Nanobody mutations against a heme-binding protein from Alcaligenaceae

Target sequence: MTTITQKALCHASLNALHHHAGQDGLPPVCFALVDAQGDLLCFERMDGAPVRTINIAIAKAYTAARMGASTRQFRHRLQQENLQCSEFMDSALCALPGGVILPLPNHSFAAIGVSGRALDDDETLALTLVKHLQAHFSK

Starting nanobody, numbered sequentially along the chain: EVQLVESGGGLVQAGGSLRLSCVASGIPYLIGPMAWYRQPPGNERDWVATIQDDLTLYADSVKGRFTVSRDNAKNTLYLQMNSLEPEDTATYYCWDYLRKIWGQGTLVTVSS

Predicted complex (target, then binder):
């Protein structure tokens, strides 16, 4: 079992991004990684990703960490309970799919946000990165 | 109060199967990532499997033999263990990453 530094986590995350997003033939994205409190650890805007997706990727990651669920699950909760995102009194929350929890060794977690593609494609890439990173750190 | 309770452990011969359950109480259903860990006698807790939504991941030592799943309607996490070997002997724990709670554990003993 390995203690993961912030530097090692960020480096592995950006390598995973380049491996998957650079080779799948889909549009470039912004990628954000936050800690369990929702504070930003690292970020990349791939060449060609629109400027508007910067804050969206960060907000998706933040929301996953703060709400303890993927942004898709958060969205479903809002719909089921007939709530609006603004009722949580946190203007940084984002209910767009593409934010997911990243389980880490030592029973901790981080969160990832992806924006720049269709919403389902953003989420698919985020989950692909989670799978890659869990395999990478689970040895 | 939220609690996780494992069950389904016991004594089984090598090559056998067991299905472990982890029932969550005090919440309406399981959300977010959950994991199974195991602690062999005299050793540290080792990661076994993680589940988040439809994504499942396994330690190399159990891949192909163990399957993690969950039933949100029953607030239950499962671990199906097939082709058990003596080195699978351990106390098995479920872990909730978001709530940072462990279950009490269920003992699995695999005899040769």
């Amino acid at each position: 079992m390995t203690t993961i530094t912030q530097k090692a986590l960020c480096h592995a995350s950006l390598n995973a991004l380049h491996h998957h997003a650079g080779q799948d033939g889909l549009p470039p994205v912004c990628f954000a990684l936050v800690d369990a409190q929702g504070d930003l650890l690292c970020f990349e805007r791939m060449d060609g990703a629109p400027v508007r997706t910067i804050n969206i990727a960060i907000a998706k990651a933040y929301t996953a960490a703060r709400m303890g669920a993927s942004t898709r699950q958060f969205r479903h909760r809002l719909q089921q309970e007939n709530l609006q995102c603004s009722e949580f009194m946190d203007s940084a929350l984002c209910a767009l799919p593409g934010g997911v929890i990243l389980p880490l060794p030592n029973h901790s977690f981080a969160a990832i946000g992806v924006s720049g593609r269709a919403l389902d494609d953003d989420e698919t890439l985020a989950l692909t990165l989670v799978k890659h990173l869990q395999a990478h750190f689970s040895k | 109060e939220v609690q996780l309770v494992e069950s389904g452990g016991g004594l089984v011969q090598a090559g056998g199967s067991l299905r472990l359950s982890c029932v969550a109480s005090g919440i309406p259903y399981l959300i977010g990532p959950m994991a199974w860990y195991r602690q062999p006698p005299g050793n540290e807790r080792d990661w076994v499997a993680t589940i988040q939504d439809d994504l499942t991941l396994y330690a190399d030592s159990v891949k192909g033999r163990f399957t993690v799943s969950r039933d949100n309607a029953k607030n239950t996490l499962y671990l199906q263990m097939n082709s058990l070997e003596p080195e699978d002997t351990a106390t098995y724990y479920c872990w909730d990453y978001l709530r940072k709670i462990w279950g009490q554990g269920t003992l699995v003993t695999v005899s040769s």

Nothing here is measured in a lab: every structure and every effect on binding is a computer prediction.

Design 1. The binder's K100, in CDR3, has no stable contact with the target. What does K100R do? Result: The mutation is predicted to be tolerated, with no clear gain. Arginine only grazes the target's A36, Q37 and F109, while the binder's L98 loses its packing on F109. The starting sequence remains the running best.

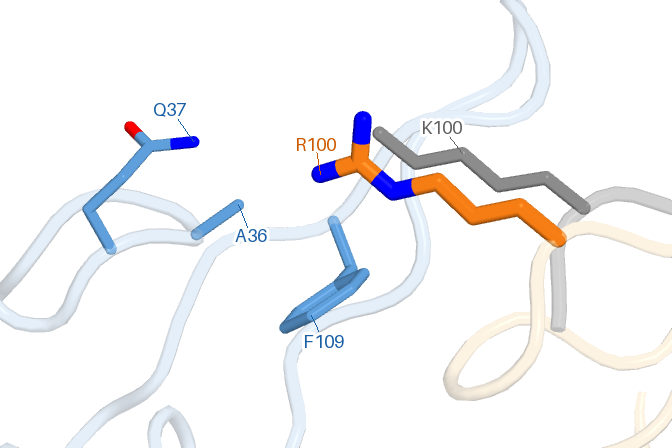
K100R near the target's A36, Q37 and F109, with the old side chain gray, the new one orange and target residues blue. Only one of the repeated predictions is pictured each time, with dashes for its possible hydrogen bonds; the text counts only contacts that most of the models share.

Design 2. The binder's L98, in CDR3, rests against the target's G68 and F109. What happens when L98G removes its side chain? Result: Computed binding goes up sharply, and L98G enters the running best. Glycine barely reaches either residue, so added contact is not the explanation. Leucine may crowd this spot, or glycine may let the loop bend more comfortably.

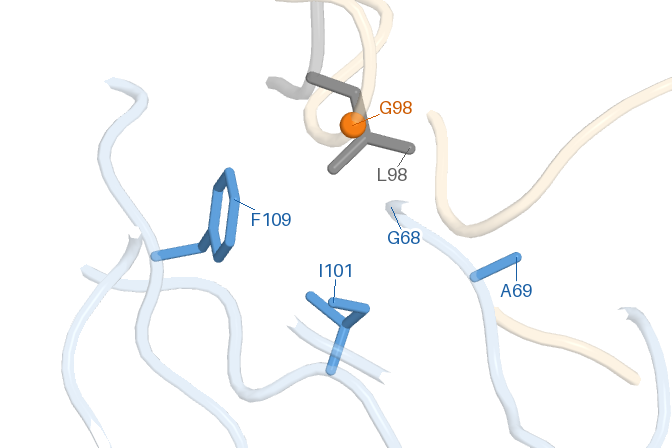
L98G beside the target's G68, A69, I101 and F109.

Design 3. The binder's P28, in CDR1, brushes the target's E81, and its Y97, in CDR3, packs against P103, H107, S108 and F109. How do P28S and Y97M fare together? Result: The pair scores below the running best and is dropped. Serine still brushes E81, but methionine keeps only P103 and F109, and the binder's W95 loses its hydrogen bond to the target's H107 backbone. Losing the aromatic ring is a plausible cause, though neither mutation is isolated.

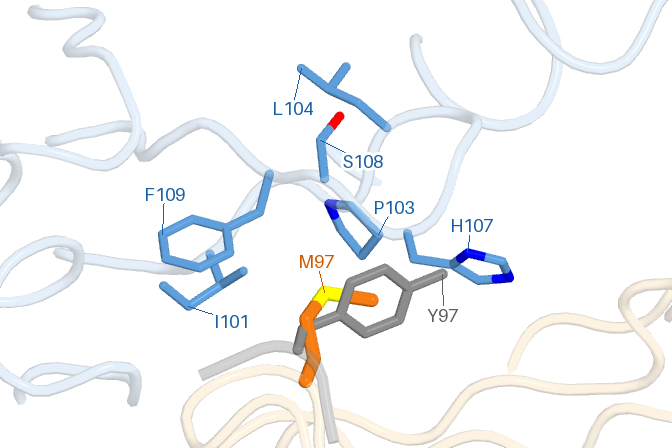
Y97M among the target's P103, H107, S108 and F109.

Design 4. The binder's P33, in CDR1, lies against the target's I101. What is the effect of P33A? Result: The predicted effect is neutral, so proline stays. Unlike proline, alanine has a backbone NH, and it forms a backbone hydrogen bond with the target's G68. This may offset the lost packing on I101 and the contacts that the binder's W95 loses with the target's H107.

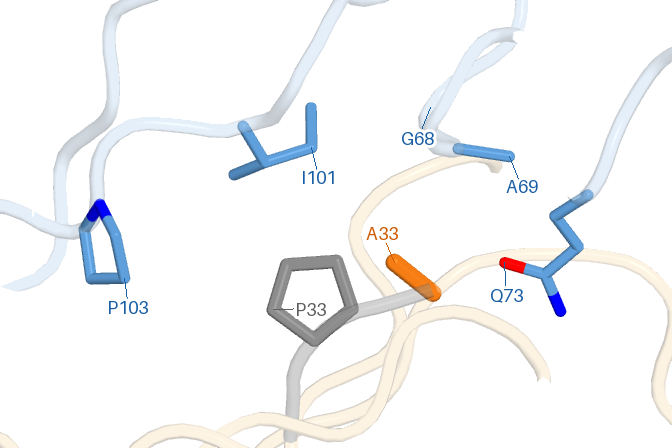
P33A near the target's G68, I101 and P103.

Design 5. The binder's I31, in CDR1, makes no lasting contact, and its K100 now grazes the target's F109. What comes of combining I31Y with K100R? Result: The combination is predicted to be advantageous, and both mutations join the running best. Tyrosine packs against the target's helical Q73 and R77, and the binder's Y29 gains contact with Q80. Arginine only skims A36 and F109. Since K100R changed little in design 1, the likelier contributor is the ring lying along those long polar side chains.

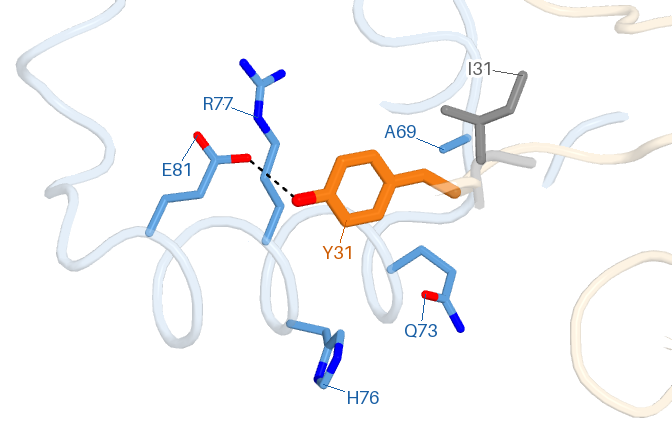
I31Y beside the target's Q73, R77 and E81.

Design 6. In the binder's CDR2, D53 hydrogen-bonds to the target's S70 and Q73, close to the like-charged E123, while L57 packs on K131 and Q134. Do D53F and L57T help or hurt? Result: Computed binding goes down, and neither is kept. Phenylalanine contacts the target's R72 and Q73 but gives up both hydrogen bonds. Threonine hydrogen-bonds to Q134 but leaves K131. These losses may outweigh any relief of charge repulsion, but the blame cannot be divided.

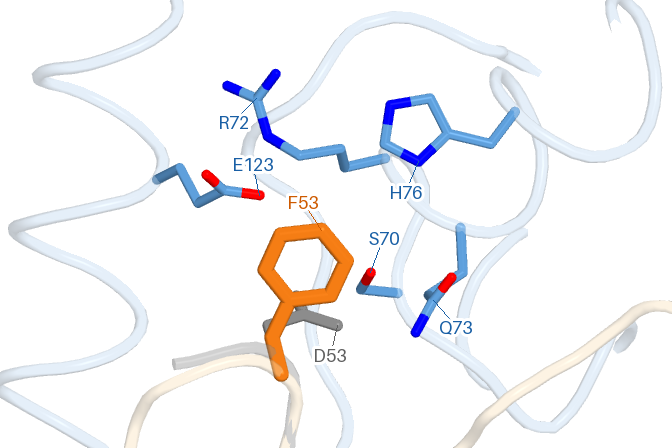
D53F near the target's S70, R72, Q73 and E123.

Design 7. The binder's P33 sits on the target's I101, and its G98 lightly touches G68 and F109. What follows from P33I with G98S? Result: The pair is predicted to be severely damaging and is discarded. Isoleucine packs on the target's I101 and P103 and forms a backbone hydrogen bond with G68, which serine also contacts. Elsewhere, the binder's Y29 leaves Q80 and its D53 loses the bond to Q73. Added bulk at either position may shift the loops, which would fit the benefit of glycine in design 2.

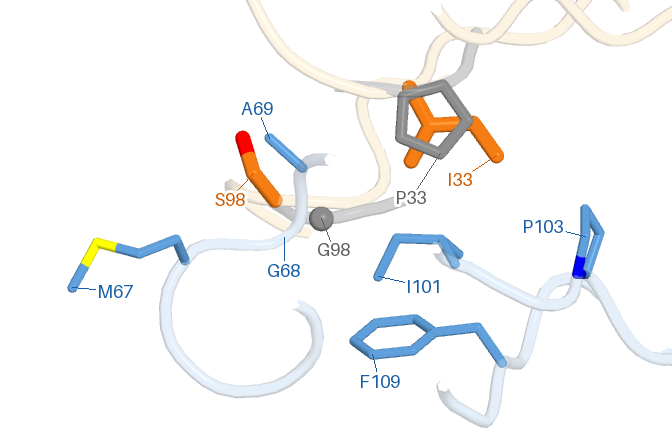
P33I and G98S near the target's G68, I101, P103 and F109.

Design 8. The binder's L30, in CDR1, has no steady contact with the target. Does L30F make a difference? Result: The predicted effect is positive, and L30F is carried into the running best. Phenylalanine makes no steady contact either, although the binder's R100 now packs against the target's F109. The contacts do not really explain the gain; an influence on loop shape is one possibility.

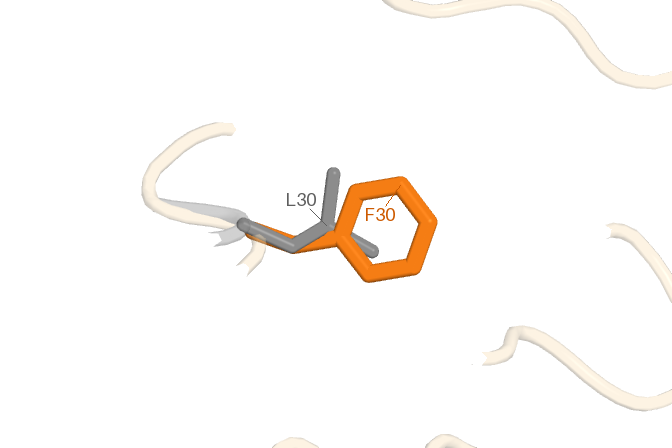
L30F, with no target residue close enough to be drawn.

Design 9. The binder's L55, in CDR2, nestles against L127, V130 and K131 on a target helix. How does L55F compare? Result: It scores far below the running best, so leucine stays. Phenylalanine retains only K131, and the binder's L57 loses its own contact with that residue. With the rest of the binder unchanged, the ring seems unable to settle onto the hydrophobic L127 and V130.

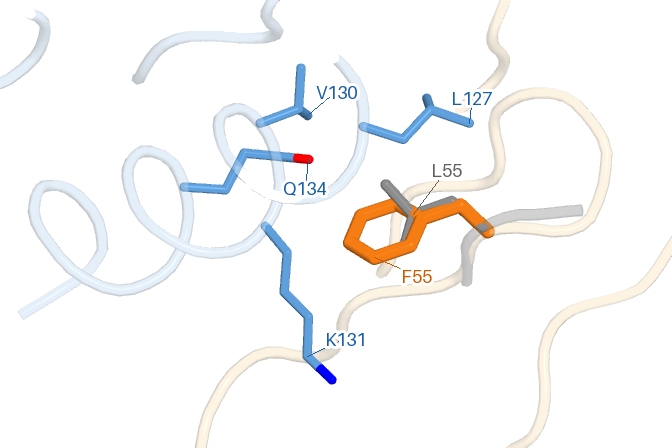
L55F beside the target's L127, V130 and K131.

Design 10. The binder's Y97 spans the target's P103, H107, S108 and F109. What does the larger ring of Y97W do? Result: The mutation is predicted to be damaging and is not kept. Tryptophan holds the first three contacts but loses F109, and the binder's Y37 and W95 both lose hydrogen bonds to the target's H107 backbone. Being aromatic is evidently not enough; tyrosine's size probably lets its neighbors sit properly.

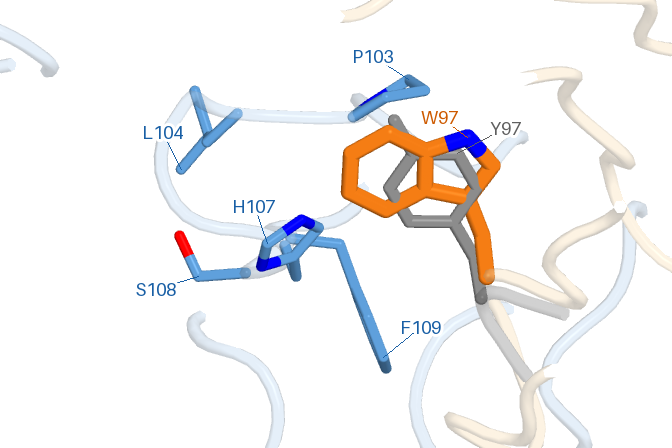
Y97W among the target's P103, H107, S108 and F109.

Design 11. The binder's Y31 packs along the target's Q73 and R77 and, in the running best, hydrogen-bonds to E81. What happens with Y31S? Result: Computed binding goes down, and tyrosine is retained. Serine makes only glancing contact with the target's A69 and Q73. It has a hydroxyl too, but apparently lacks the length to reach E81 and the surface to cover R77.

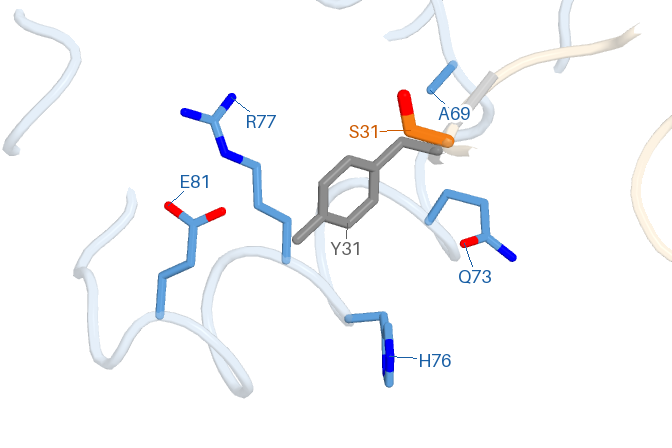
Y31S near the target's A69, Q73, R77 and E81.

Design 12. The binder's R100 leans on the target's F109. Does restoring lysine with R100K matter? Result: The reversal is predicted to be tolerated, and the running best keeps arginine. Lysine packs on F109 as well, so either long, basic side chain seems to serve. Together with design 1, this points to I31Y as the source of the gain in design 5.

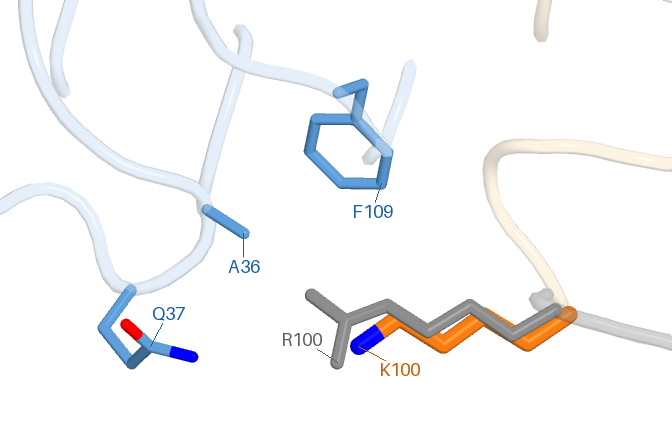
R100K near the target's A36, Q37 and F109.

Design 13. The binder's W95, in CDR3, packs against the target's H107 and hydrogen-bonds to its backbone. How does W95Q fare? Result: The predicted effect is strongly negative, and tryptophan stays. Glutamine still touches and hydrogen-bonds to H107, but the backbone bond is gone, as is the one from the binder's Y37. A flexible amide is probably a poor substitute for a broad, rigid ring against this target loop.

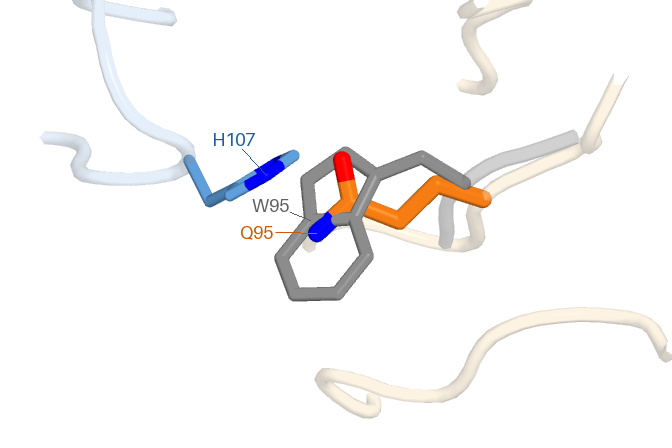
W95Q beside the target's H107.

Design 14. The binder's Q52, in CDR2, packs on the target's strand residue I101 and hydrogen-bonds to its backbone. What is the effect of Q52W? Result: Computed binding goes down steeply, and the mutation is dropped. Tryptophan finds hydrophobic partners in the target's V100, L127 and V130 but abandons I101, and the binder's D53 loses its bond to S70. The new packing apparently cannot replace a well-placed polar link to the strand.

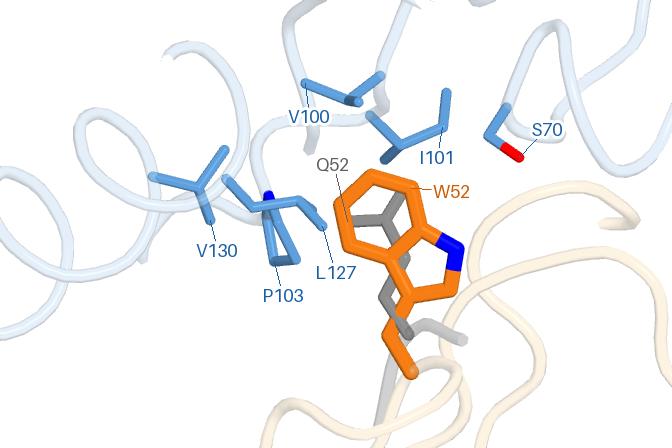
Q52W among the target's V100, I101, L127 and V130.

Design 15. The binder's L55 contacts the target's L127, V130 and K131. What does its isomer do in L55I? Result: The design scores far below the running best and is set aside. Isoleucine keeps L127 and K131 but, like phenylalanine in design 9, misses V130. The binder's W47, D53 and R100 also lose contacts with the target's Q134, S70 and F109, respectively. Isoleucine branches closer to the backbone, which suggests that shape matters here beyond hydrophobicity.

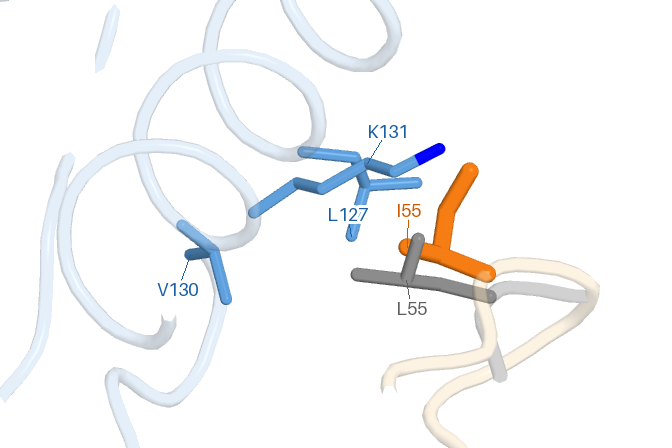
L55I beside the target's L127, V130 and K131.

Design 16. The binder's Y97 covers the target's P103, H107, S108 and F109. What happens when Y97E puts a charge there? Result: The mutation is predicted to be highly damaging, so tyrosine remains. Glutamate contacts only F109, and the binder's Y37 and W95 lose their bonds to the target's H107 backbone. A carboxylate likely suits this partly nonpolar surface poorly, and all three replacements tried here disturb the bonding to H107.

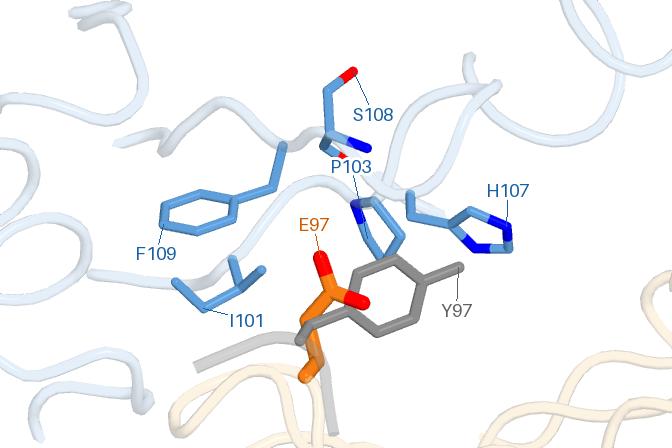
Y97E near the target's P103, H107, S108 and F109.

Design 17. The binder's Y31 engages the target's Q73, R77 and E81, while its D53 hydrogen-bonds to S70 and Q73. How do Y31V and D53F fare together? Result: The predicted effect is strongly negative, and neither is carried forward. Valine contacts the target's A69 and Q73, with a backbone hydrogen bond to the latter, but does not reach R77 or E81. Phenylalanine trades aspartate's hydrogen bonds for packing on Q73 and L127. Both losses may contribute, in line with designs 6 and 11.

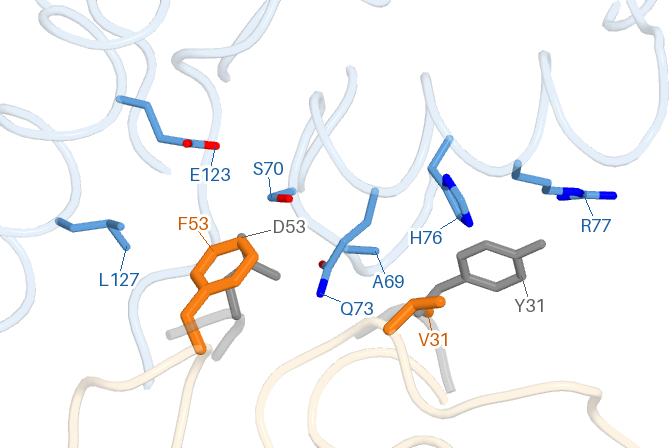
Y31V and D53F near the target's S70, Q73, R77 and L127.

Design 18. The binder's P33 rests on the target's I101, and its L55 on L127, V130 and K131. What comes of pairing P33A with L55F? Result: The pair is predicted to be tolerated, leaving the running best unchanged, even though L55F alone was very costly. Alanine again bonds to the target's G68 backbone, and phenylalanine now reaches L127 and V130. The binder's Y37 and D53 lose their hydrogen bonds, while its Y29 and G32 gain bonds to the target's E81 and Q73. P33A may let the binder reseat so that the ring fits.

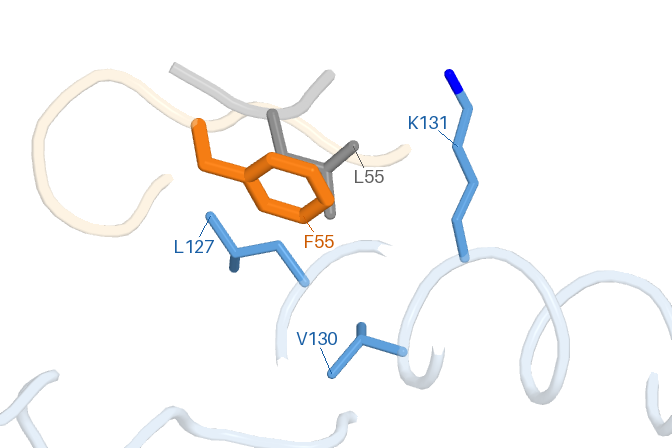
L55F beside the target's L127, V130 and K131.

The best design overall is design 8, carrying L30F, I31Y, L98G and K100R. It scores far above the start, and its interface is predicted with confidence.

Final sequence: EVQLVESGGGLVQAGGSLRLSCVASGIPYFYGPMAWYRQPPGNERDWVATIQDDLTLYADSVKGRFTVSRDNAKNTLYLQMNSLEPEDTATYYCWDYGRRIWGQGTLVTVSS

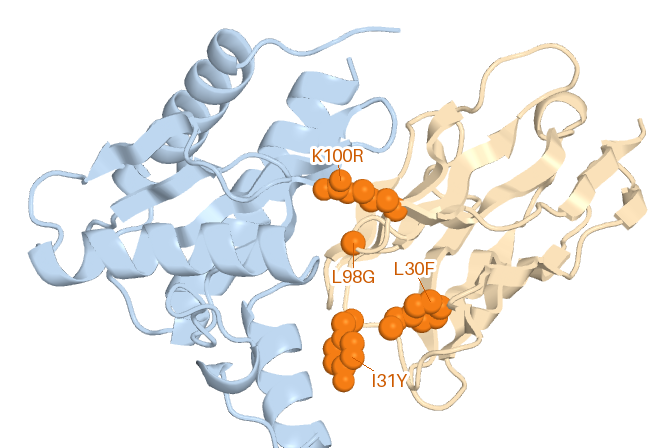
The whole final complex, with the target pale blue, the binder pale orange and side chains that differ from the start as orange spheres.

Around the target's H107 loop, the predictions favor an aromatic cluster on the binder: W95 and Y97, alongside the untested framework residues Y37 and W102. Next to it they favor glycine at 98, the largest single gain, while position 100 accepts lysine or arginine. In CDR1 they favor tyrosine at 31, long enough to cover the target's Q73 and R77 and reach E81, and phenylalanine at 30, for reasons the contacts leave unclear. Position 33 accepts proline or alanine.

In CDR2, the predictions favor glutamine at 52 to bond with the target's I101 backbone, and leucine at 55 to fit against L127, V130 and K131. The binder's D53 and L57 also look worth keeping, although they were changed only in pairs. The modelled results argue against shrinking 31 or 95, restoring bulk at 98, placing tryptophan at 52, enlarging or charging 97, and replacing L55 on its own. Against this target, a side chain's fit with its neighbors appears to matter more than simply adding hydrophobic contact.